Side-chain chemistry of a minibinder against a BolA-like protein

The site on this eukaryotic BolA-like protein posed a mixed chemical problem. Helices and strands presented aromatic and aliphatic side chains alongside histidines, charged residues and exposed backbone groups. A partner had to cover the greasy parts without taking water from polar atoms and offering them nothing in return.

The target sequence: MFNVVRTMATRVSGGPIELCIREKLTSQLSPVVLEIRNDSWKHASHHGLRPEGNTTESHFKIDIVSEAFQGKSQPARHRMIYAILDDEIKNKGVHALQMKTKTPTEANK

The starting binder, 93 residues long: QPEIRRFENIFLYFKAKDGNYYALMDSMTTVGDDRDYARSLLRIDPKTKELTLVEESRSKEDKVIKALKELGFDYDENNSDYGDLTVEEVLAQ

In silico complex, binder last:
Amino acid sequence: MFNVVRTMATRVSGGPIELCIREKLTSQLSPVVLEIRNDSWKHASHHGLRPEGNTTESHFKIDIVSEAFQGKSQPARHRMIYAILDDEIKNKGVHALQMKTKTPTEANK
Amino acid sequence: QPEIRRFENIFLYFKAKDGNYYALMDSMTTVGDDRDYARSLLRIDPKTKELTLVEESRSKEDKVIKALKELGFDYDENNSDYGDLTVEEVLAQ
Repeated sequence: MFNVVRTMATRVSGGPIELCIREKLTSQLSPVVLEIRNDSWKHASHHGLRPEGNTTESHFKIDIVSEAFQGKSQPARHRMIYAILDDEIKNKGVHALQMKTKTPTEANK
Repeated sequence: QPEIRRFENIFLYFKAKDGNYYALMDSMTTVGDDRDYARSLLRIDPKTKELTLVEESRSKEDKVIKALKELGFDYDENNSDYGDLTVEEVLAQ
């Protein structure tokens, strides 16, 4: 019996929260560009009073290009992402995002 | 007691005409199902990178926009191209 090789290049460089963010943003915004970087290591001493669980996946930088941003101001786009990632913010210890949001037209200038 | 969560997004660092360095941040605070959005102007200590709150607005009257104008920074919330500079790159200017 052949085991069909999955095309999933399972080269996953991030932890479970980063994967969830990627899946949610991909599903909801259909981005043509999505780059996610975990910056939590830069902020470990800057963390407040969360001595448990999430000291490793609390801070992310997100560069995203999507048509879903058409006609929306930067604050409106950030609020869309807040809503998509509501569970990660409320329940999984994501404290901060640094976001760059563009439409494909804006990305091409 | 309702859970209070604050989420912060620093989306811009810049050097102002006064020679000081600033960050622009938006934030969302949740209390139960309610969401409260704010915009904040922060000053960056160039030696420690610590942030000091300069101005914050939660209302239609945007004190942060007024403060930006006083700093000579022409902020347009519809502009997506403020550059990609890290805090380190801005501090090097």

All structures and binding effects described here were computed, and none was measured. Each trial put one mutation into the parent sequence, meaning the best design up to that point, and was judged against it.

The first trial was p.Phe7Glu, and predicted binding deteriorated. On the binder's first strand, Phe7 had nestled among target Tyr82, Ile89, Val94, His95, Ala96 and Leu97. The glutamate variant could not be placed reliably, but a charge is probably a poor substitute for a ring against so hydrophobic a patch. Phe7 stayed.

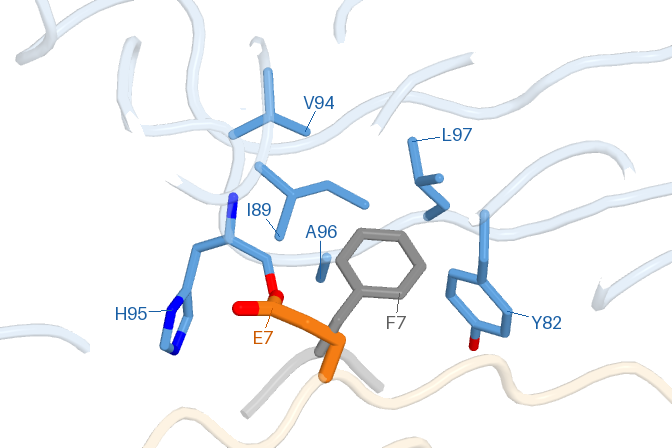
The p.Phe7Glu site, with the old side chain gray, the new one orange, and target Tyr82, Ile89, Val94, His95, Ala96 and Leu97 blue. Throughout, dashed lines are the polar contacts of just the one model drawn; the description keeps to bonds found in a majority of the models.

The p.Asn9Met variant brought no predicted gain or loss. Further along that strand, Asn9 had hydrogen-bonded to target His78 and the Met99 backbone while touching Tyr82, Leu97 and Met99. Methionine lay against all four without those bonds, perhaps trading polar contact for hydrophobic burial. Elsewhere, binder Asp26, Met28 and Ser80 lost interactions, and Asp81 gained a salt bridge to target Lys102. The parent sequence stood.

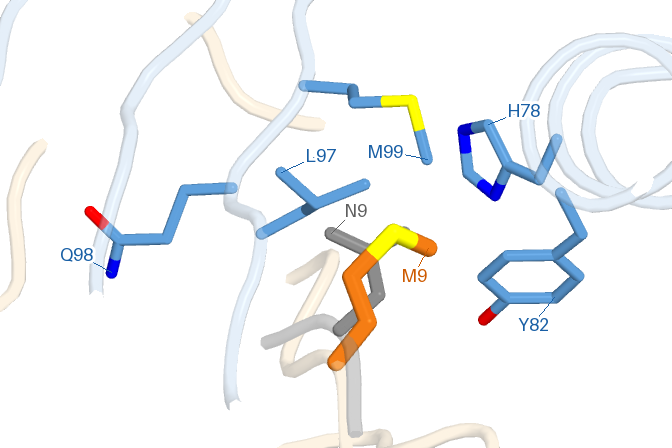
The p.Asn9Met site with target His78, Tyr82, Leu97, Gln98 and Met99.

The mutant p.Tyr13Gln was classed as neutral for predicted affinity. Either side chain at this first-strand position only grazed target Gln98, so the ring apparently contributed little across the interface. Some contacts rearranged elsewhere without net benefit, and tyrosine was retained.

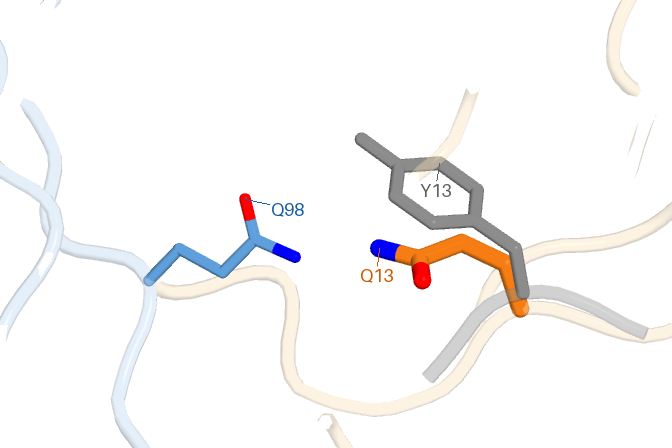
The p.Tyr13Gln site beside target Gln98.

For p.Glu77Gly, the predicted outcome was a loss of affinity. In a binder loop, Glu77 had rested against target Ser73 and Pro75 and shared a main-chain hydrogen bond with Gln74. Glycine can make that bond in principle, but it removes the side chain and may have loosened the loop. No dependable complex emerged to confirm this, and the mutation was dropped.

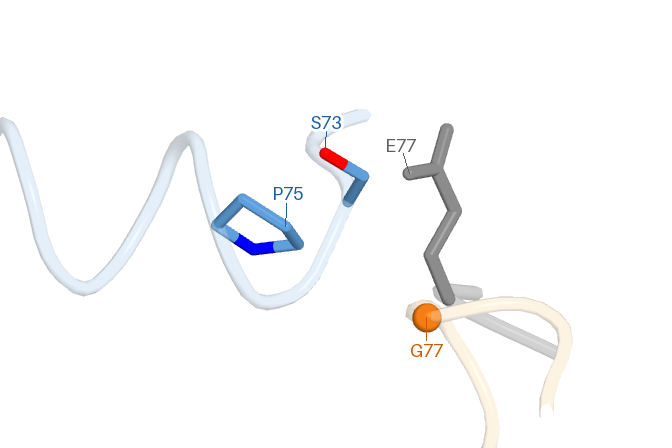
The p.Glu77Gly variant laid onto the parent's pose, with target Ser73 and Pro75.

Carrying p.Asn9Leu, the binder formed a modelled interaction that roughly matched that of the parent sequence. Like methionine, leucine gave up the amide's hydrogen bonds and leaned on target His78, Tyr82, Leu97 and Met99. Binder Asp26 again lost its bond to target His78. Branching offered no evident advantage, and Asn9 remained.

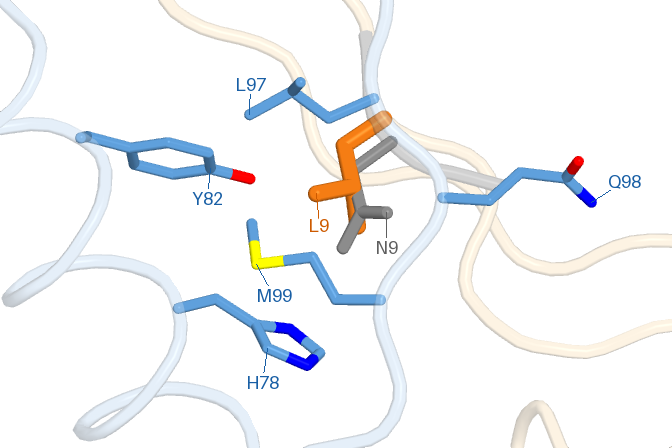
The p.Asn9Leu site with target His78, Tyr82, Leu97, Gln98 and Met99.

The p.Asn9Phe change seemed to do nothing for predicted binding and was not kept. The ring touched target Tyr82, Leu97 and Met99, but the hydrogen bonds to His78 and the Met99 backbone were gone. In the starting background, then, quite different hydrophobic shapes could stand in for asparagine without bettering it.

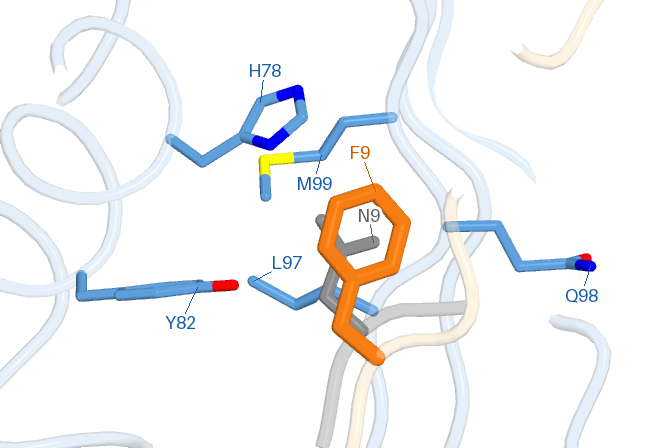
The p.Asn9Phe site with target His78, Tyr82, Leu97, Gln98 and Met99.

With p.Asp84Trp, computed binding held steady. The binder's loop residue Asp84 had formed a salt bridge with target Lys100, which tryptophan cannot do. The variant's placement was uncertain, so the contacts did not explain why removing the charge was tolerated. Aspartate stayed.

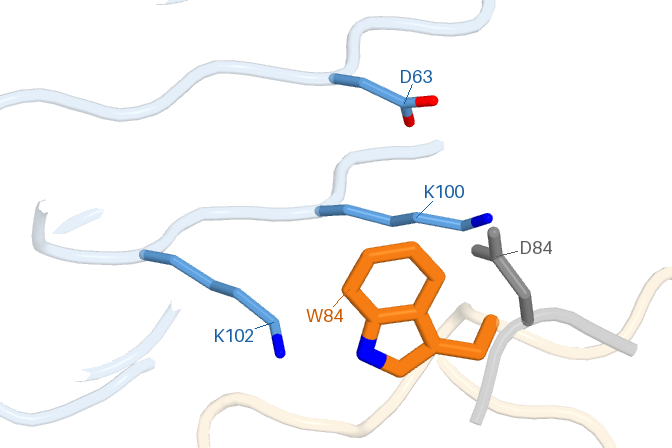
The p.Asp84Trp site with target Asp63, Lys100 and Lys102.

The p.Glu70Asp variant neither gained nor lost predicted affinity. This position on the binder's helix had no persistent contact with the target before or after. Shortening the side chain while preserving its charge gave the interface little to respond to, and the parent sequence was unchanged.

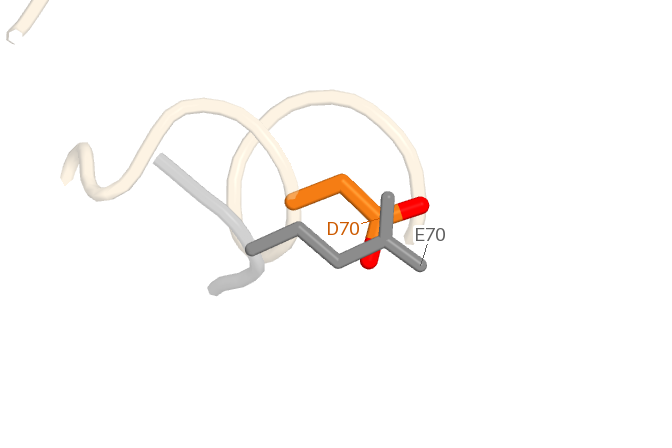
The p.Glu70Asp site, with no target residue near enough to draw.

The mutant p.Ser80Asp was predicted to reduce affinity. From its binder loop, Ser80 had hydrogen-bonded to target Glu106. Aspartate would replace a hydroxyl donor with a negative charge facing another carboxylate. Repulsion was a reasonable inference, although the variant gave no trustworthy geometry, and serine was retained.

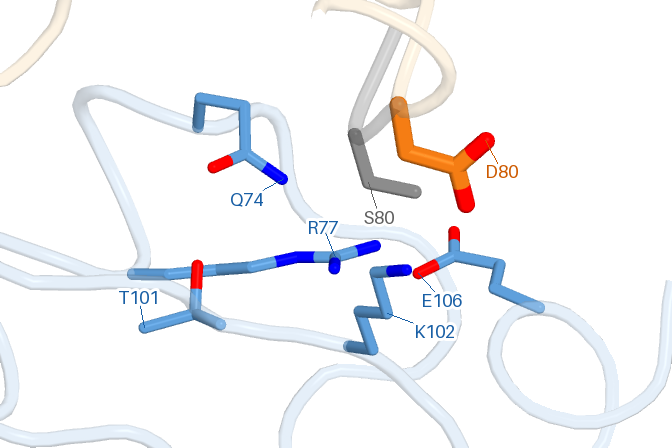
The p.Ser80Asp variant laid onto the parent's pose, with target Gln74, Arg77, Thr101, Lys102 and Glu106.

For p.Ser59Pro, the prediction was a gain of affinity. Neither residue at this binder loop position made lasting contact with the target. Elsewhere, binder Asn9 gained a hydrogen bond to target Tyr82 and lost the one to the Met99 backbone, while binder Asp81 paired with target Lys102. Binder Asp26 and Ser80 lost their hydrogen bonds to target His78 and Glu106, respectively. These exchanges did not clearly explain the gain; proline restricts the backbone and may have steadied the loop. This variant became the parent sequence.

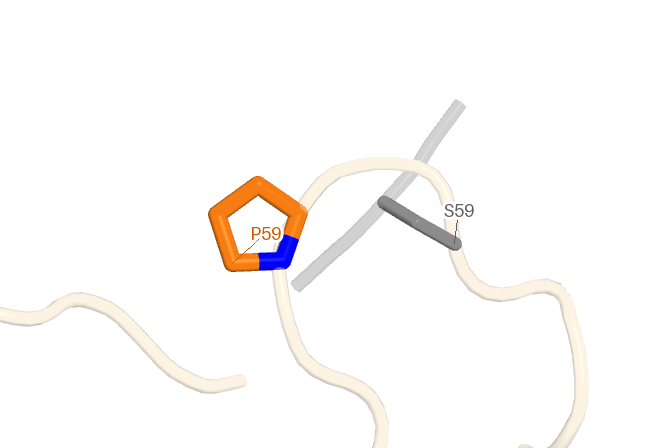
The p.Ser59Pro site, with no target residue close enough to show.

With p.Asp84Asn added, the modelled interaction was weaker than that of the new parent sequence. Binder Asp84 now bridged both target Lys100 and Lys102, and a neutral amide would forfeit that attraction. Tryptophan had been tolerated when only Lys100 was engaged, so the charge may have mattered more in this background. The asparagine variant had no well-defined binding mode and was set aside.

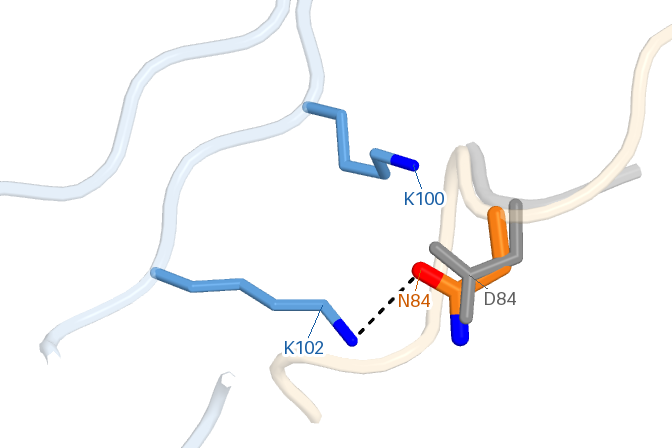
The p.Asp84Asn site with target Lys100 and Lys102.

The p.Asn79Leu change seemed to hurt predicted binding badly. Binder Asn79 had only brushed target Gln74, hardly enough to account for such a loss, and the variant could not be positioned with confidence. Asparagine often supports turns that leucine fits poorly, so it may have been shaping its loop. It was kept.

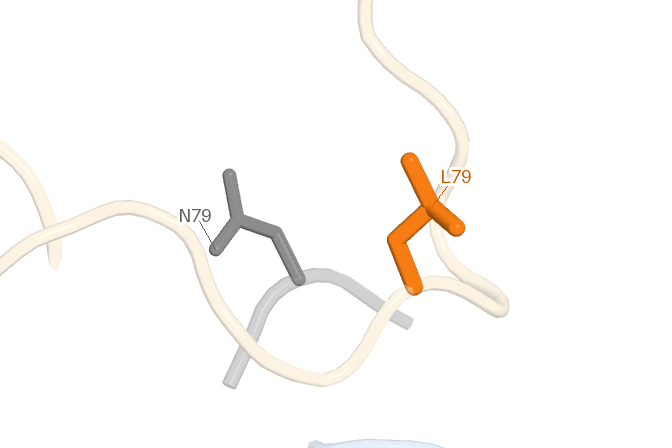
The p.Asn79Leu site, with no target residue near enough to draw.

When p.Ser80Asp was tried in the Pro59 background, predicted binding deteriorated sharply. Binder Ser80 had still touched target Glu106, though without a hydrogen bond. Losing that bond therefore could not explain both results, whereas an unwelcome charge near the glutamate could. The variant's geometry was again unresolved, and it was rejected.

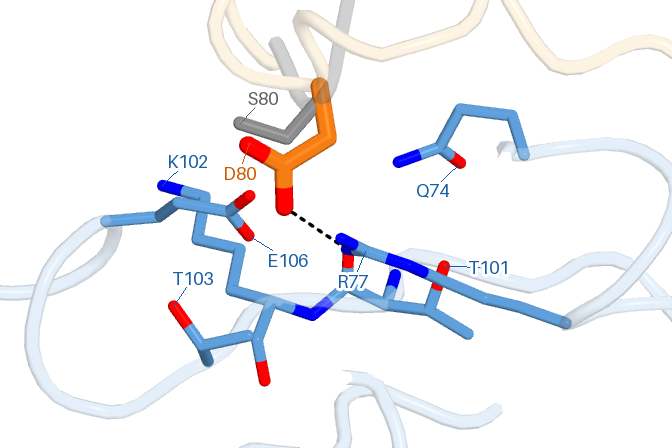
The p.Ser80Asp site with target Gln74, Arg77, Thr101, Lys102, Thr103 and Glu106.

The p.Phe7Tyr variant was predicted to bind worse and was dropped. Binder Phe7 had sat against target Tyr82, Ile89, His95, Ala96 and Leu97, and no reliable arrangement was found for tyrosine. Only a hydroxyl had been added, but burying one without a partner is costly. Together with the glutamate result, this suggested a patch that disfavored polar atoms.

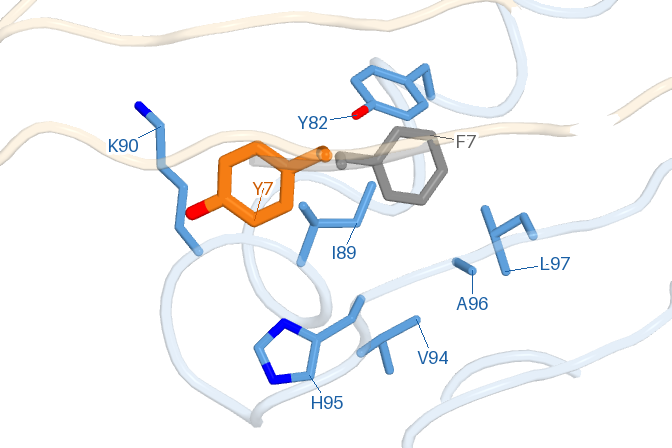
The p.Phe7Tyr site with target Tyr82, Ile89, Lys90, Val94, His95, Ala96 and Leu97.

The mutant p.Asn9Tyr was classed as greatly reducing predicted affinity. Binder Asn9 had been hydrogen-bonding to target His78 and Tyr82 and touching Met99; tyrosine's contacts could not be established. Bulk alone was an unsatisfying explanation, since phenylalanine had been tolerated earlier. The extra hydroxyl, the changed background or both may have been responsible. Asn9 stayed.

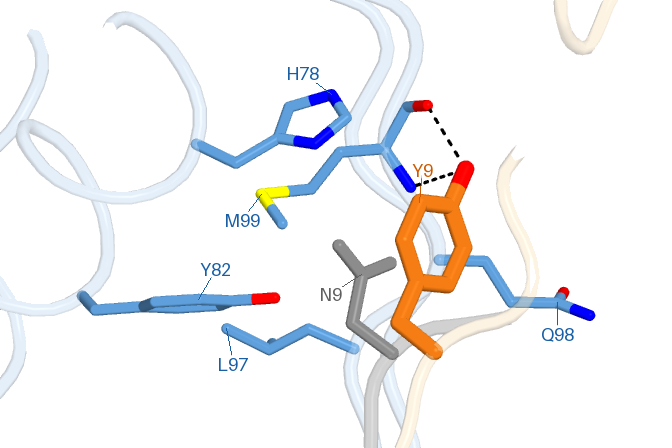
The p.Asn9Tyr site with target His78, Tyr82, Leu97, Gln98 and Met99.

For p.Thr30Val, the computed outcome was higher affinity. Swapping a hydroxyl for a methyl on the binder's second strand replaced a glancing contact with target Lys90 by one with Ile89, and the binder shifted on the target. Binder Arg5 left target Lys90, hydrogen-bonded to the backbones of Ile89 and Val94, and lay against His95, while binder Glu8 lost a main-chain bond to target His95. The benefit plausibly came more from this reseating than from valine's own contact. Val30 joined Pro59 in the parent sequence.

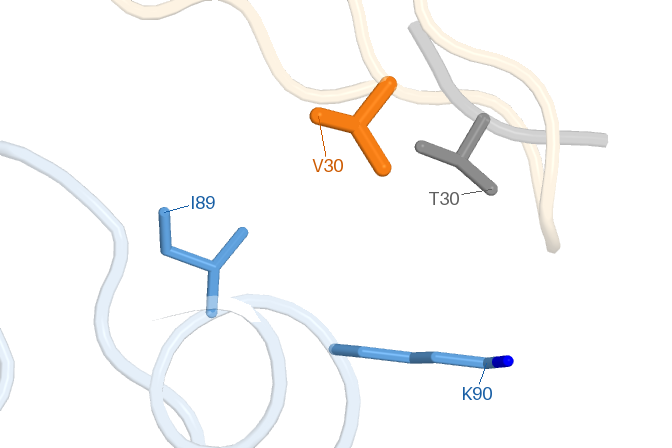
The p.Thr30Val site with target Ile89 and Lys90.

Carrying p.Arg5Trp, the binder was expected to hold the target about as well as the parent sequence did. At this first-strand position, tryptophan preserved the packing against target Ile89 and His95 but lost arginine's bonds to the Ile89 and Val94 backbones. Its broad ring may have made up the difference. Arg5 remained.

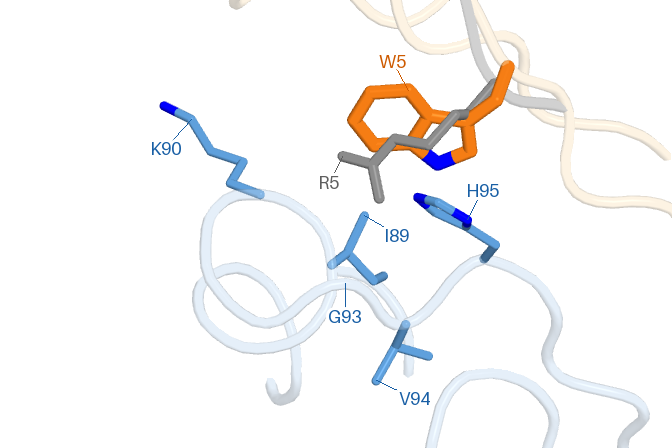
The p.Arg5Trp site with target Ile89, Lys90, Gly93, Val94 and His95.

The p.Asn9Leu change, repeated with Val30 and Pro59 present, seemed to damage predicted binding severely. Binder Asn9 now touched target His78 and hydrogen-bonded to Tyr82 and the backbones of Leu97 and Met99. A leucine side chain can supply none of those bonds, and the variant yielded no convincing complex. The same mutation had been neutral at the start, suggesting that the interface had come to depend on the amide, which was retained.

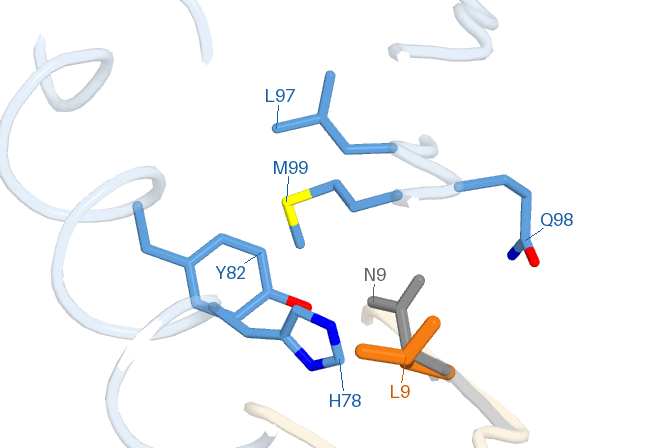
The p.Asn9Leu variant laid onto the parent's pose, with target His78, Tyr82, Leu97, Gln98 and Met99.

With p.Asp26Ser, predicted binding improved greatly over the parent sequence. On the binder's second strand, Asp26 had pressed against target Pro75 and His78 and hydrogen-bonded to the histidine. Serine kept that bond and the Pro75 contact. Binder Phe11 now reached target His78, binder Arg39 met target Pro75, and binder Ser80 bonded to the target's Gln74 backbone. A smaller, uncharged group probably cost less to bury and let its neighbors settle closer. The mutation was carried forward.

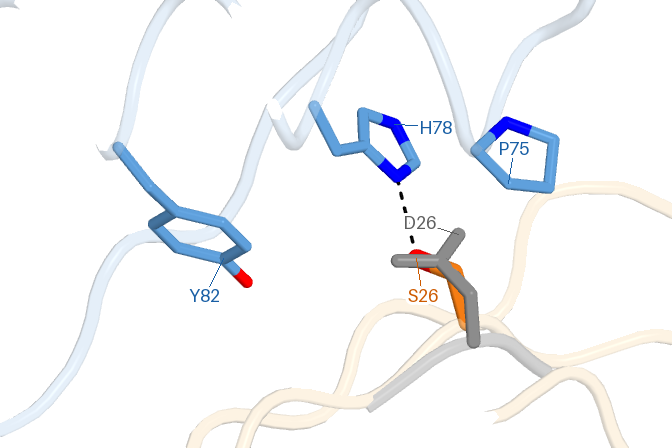
The p.Asp26Ser site with target Pro75, His78 and Tyr82.

The best design overall was p.Asp26Ser/p.Thr30Val/p.Ser59Pro, which ranked far above the start in predicted binding and had a confidently modelled interface.

Its sequence: QPEIRRFENIFLYFKAKDGNYYALMSSMTVVGDDRDYARSLLRIDPKTKELTLVEESRPKEDKVIKALKELGFDYDENNSDYGDLTVEEVLAQ

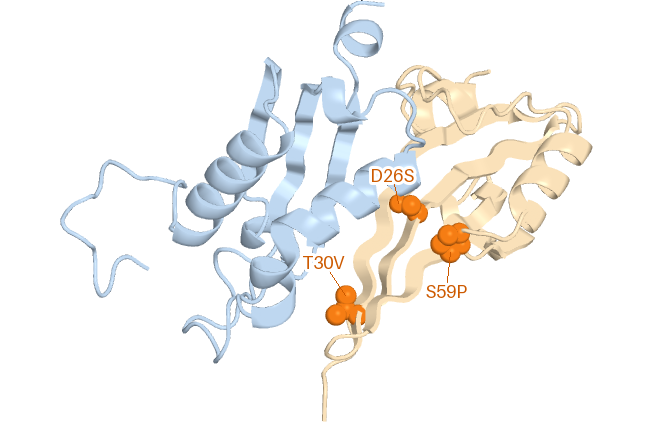
The whole final complex, with the target pale blue, the binder pale orange, and the side chains changed by p.Asp26Ser/p.Thr30Val/p.Ser59Pro as orange spheres.

Taken together, the predictions favored a nonpolar ring at binder position 7, covering the target patch around Tyr82, Ile89 and Leu97, with small, neutral hydrogen-bonding groups nearby. Binder Asn9 served target Tyr82 and the strand backbone, and binder Ser26 served target His78, with Phe11 packing alongside. At binder position 5, either arginine or tryptophan could cover target Ile89 and His95. Valine at 30 and proline at 59 were preferred despite little or no direct contact. Complementary charges completed the final model: binder Asp33, Arg35, Asp81 and Asp84 paired with target Lys90, Asp86, Lys109 and Lys102, respectively, although only Asp84 was varied.

On the binder, the predictions argued against polar groups at position 7, carboxylates at 26 and 80, and glycine at 77 or leucine at 79 in the loop facing target Gln74. They also disfavored neutralizing Asp84 once it engaged both target lysines, and putting leucine or tyrosine at position 9 in the later backgrounds, where the early tolerance was a poor guide and the target preferred the small amide.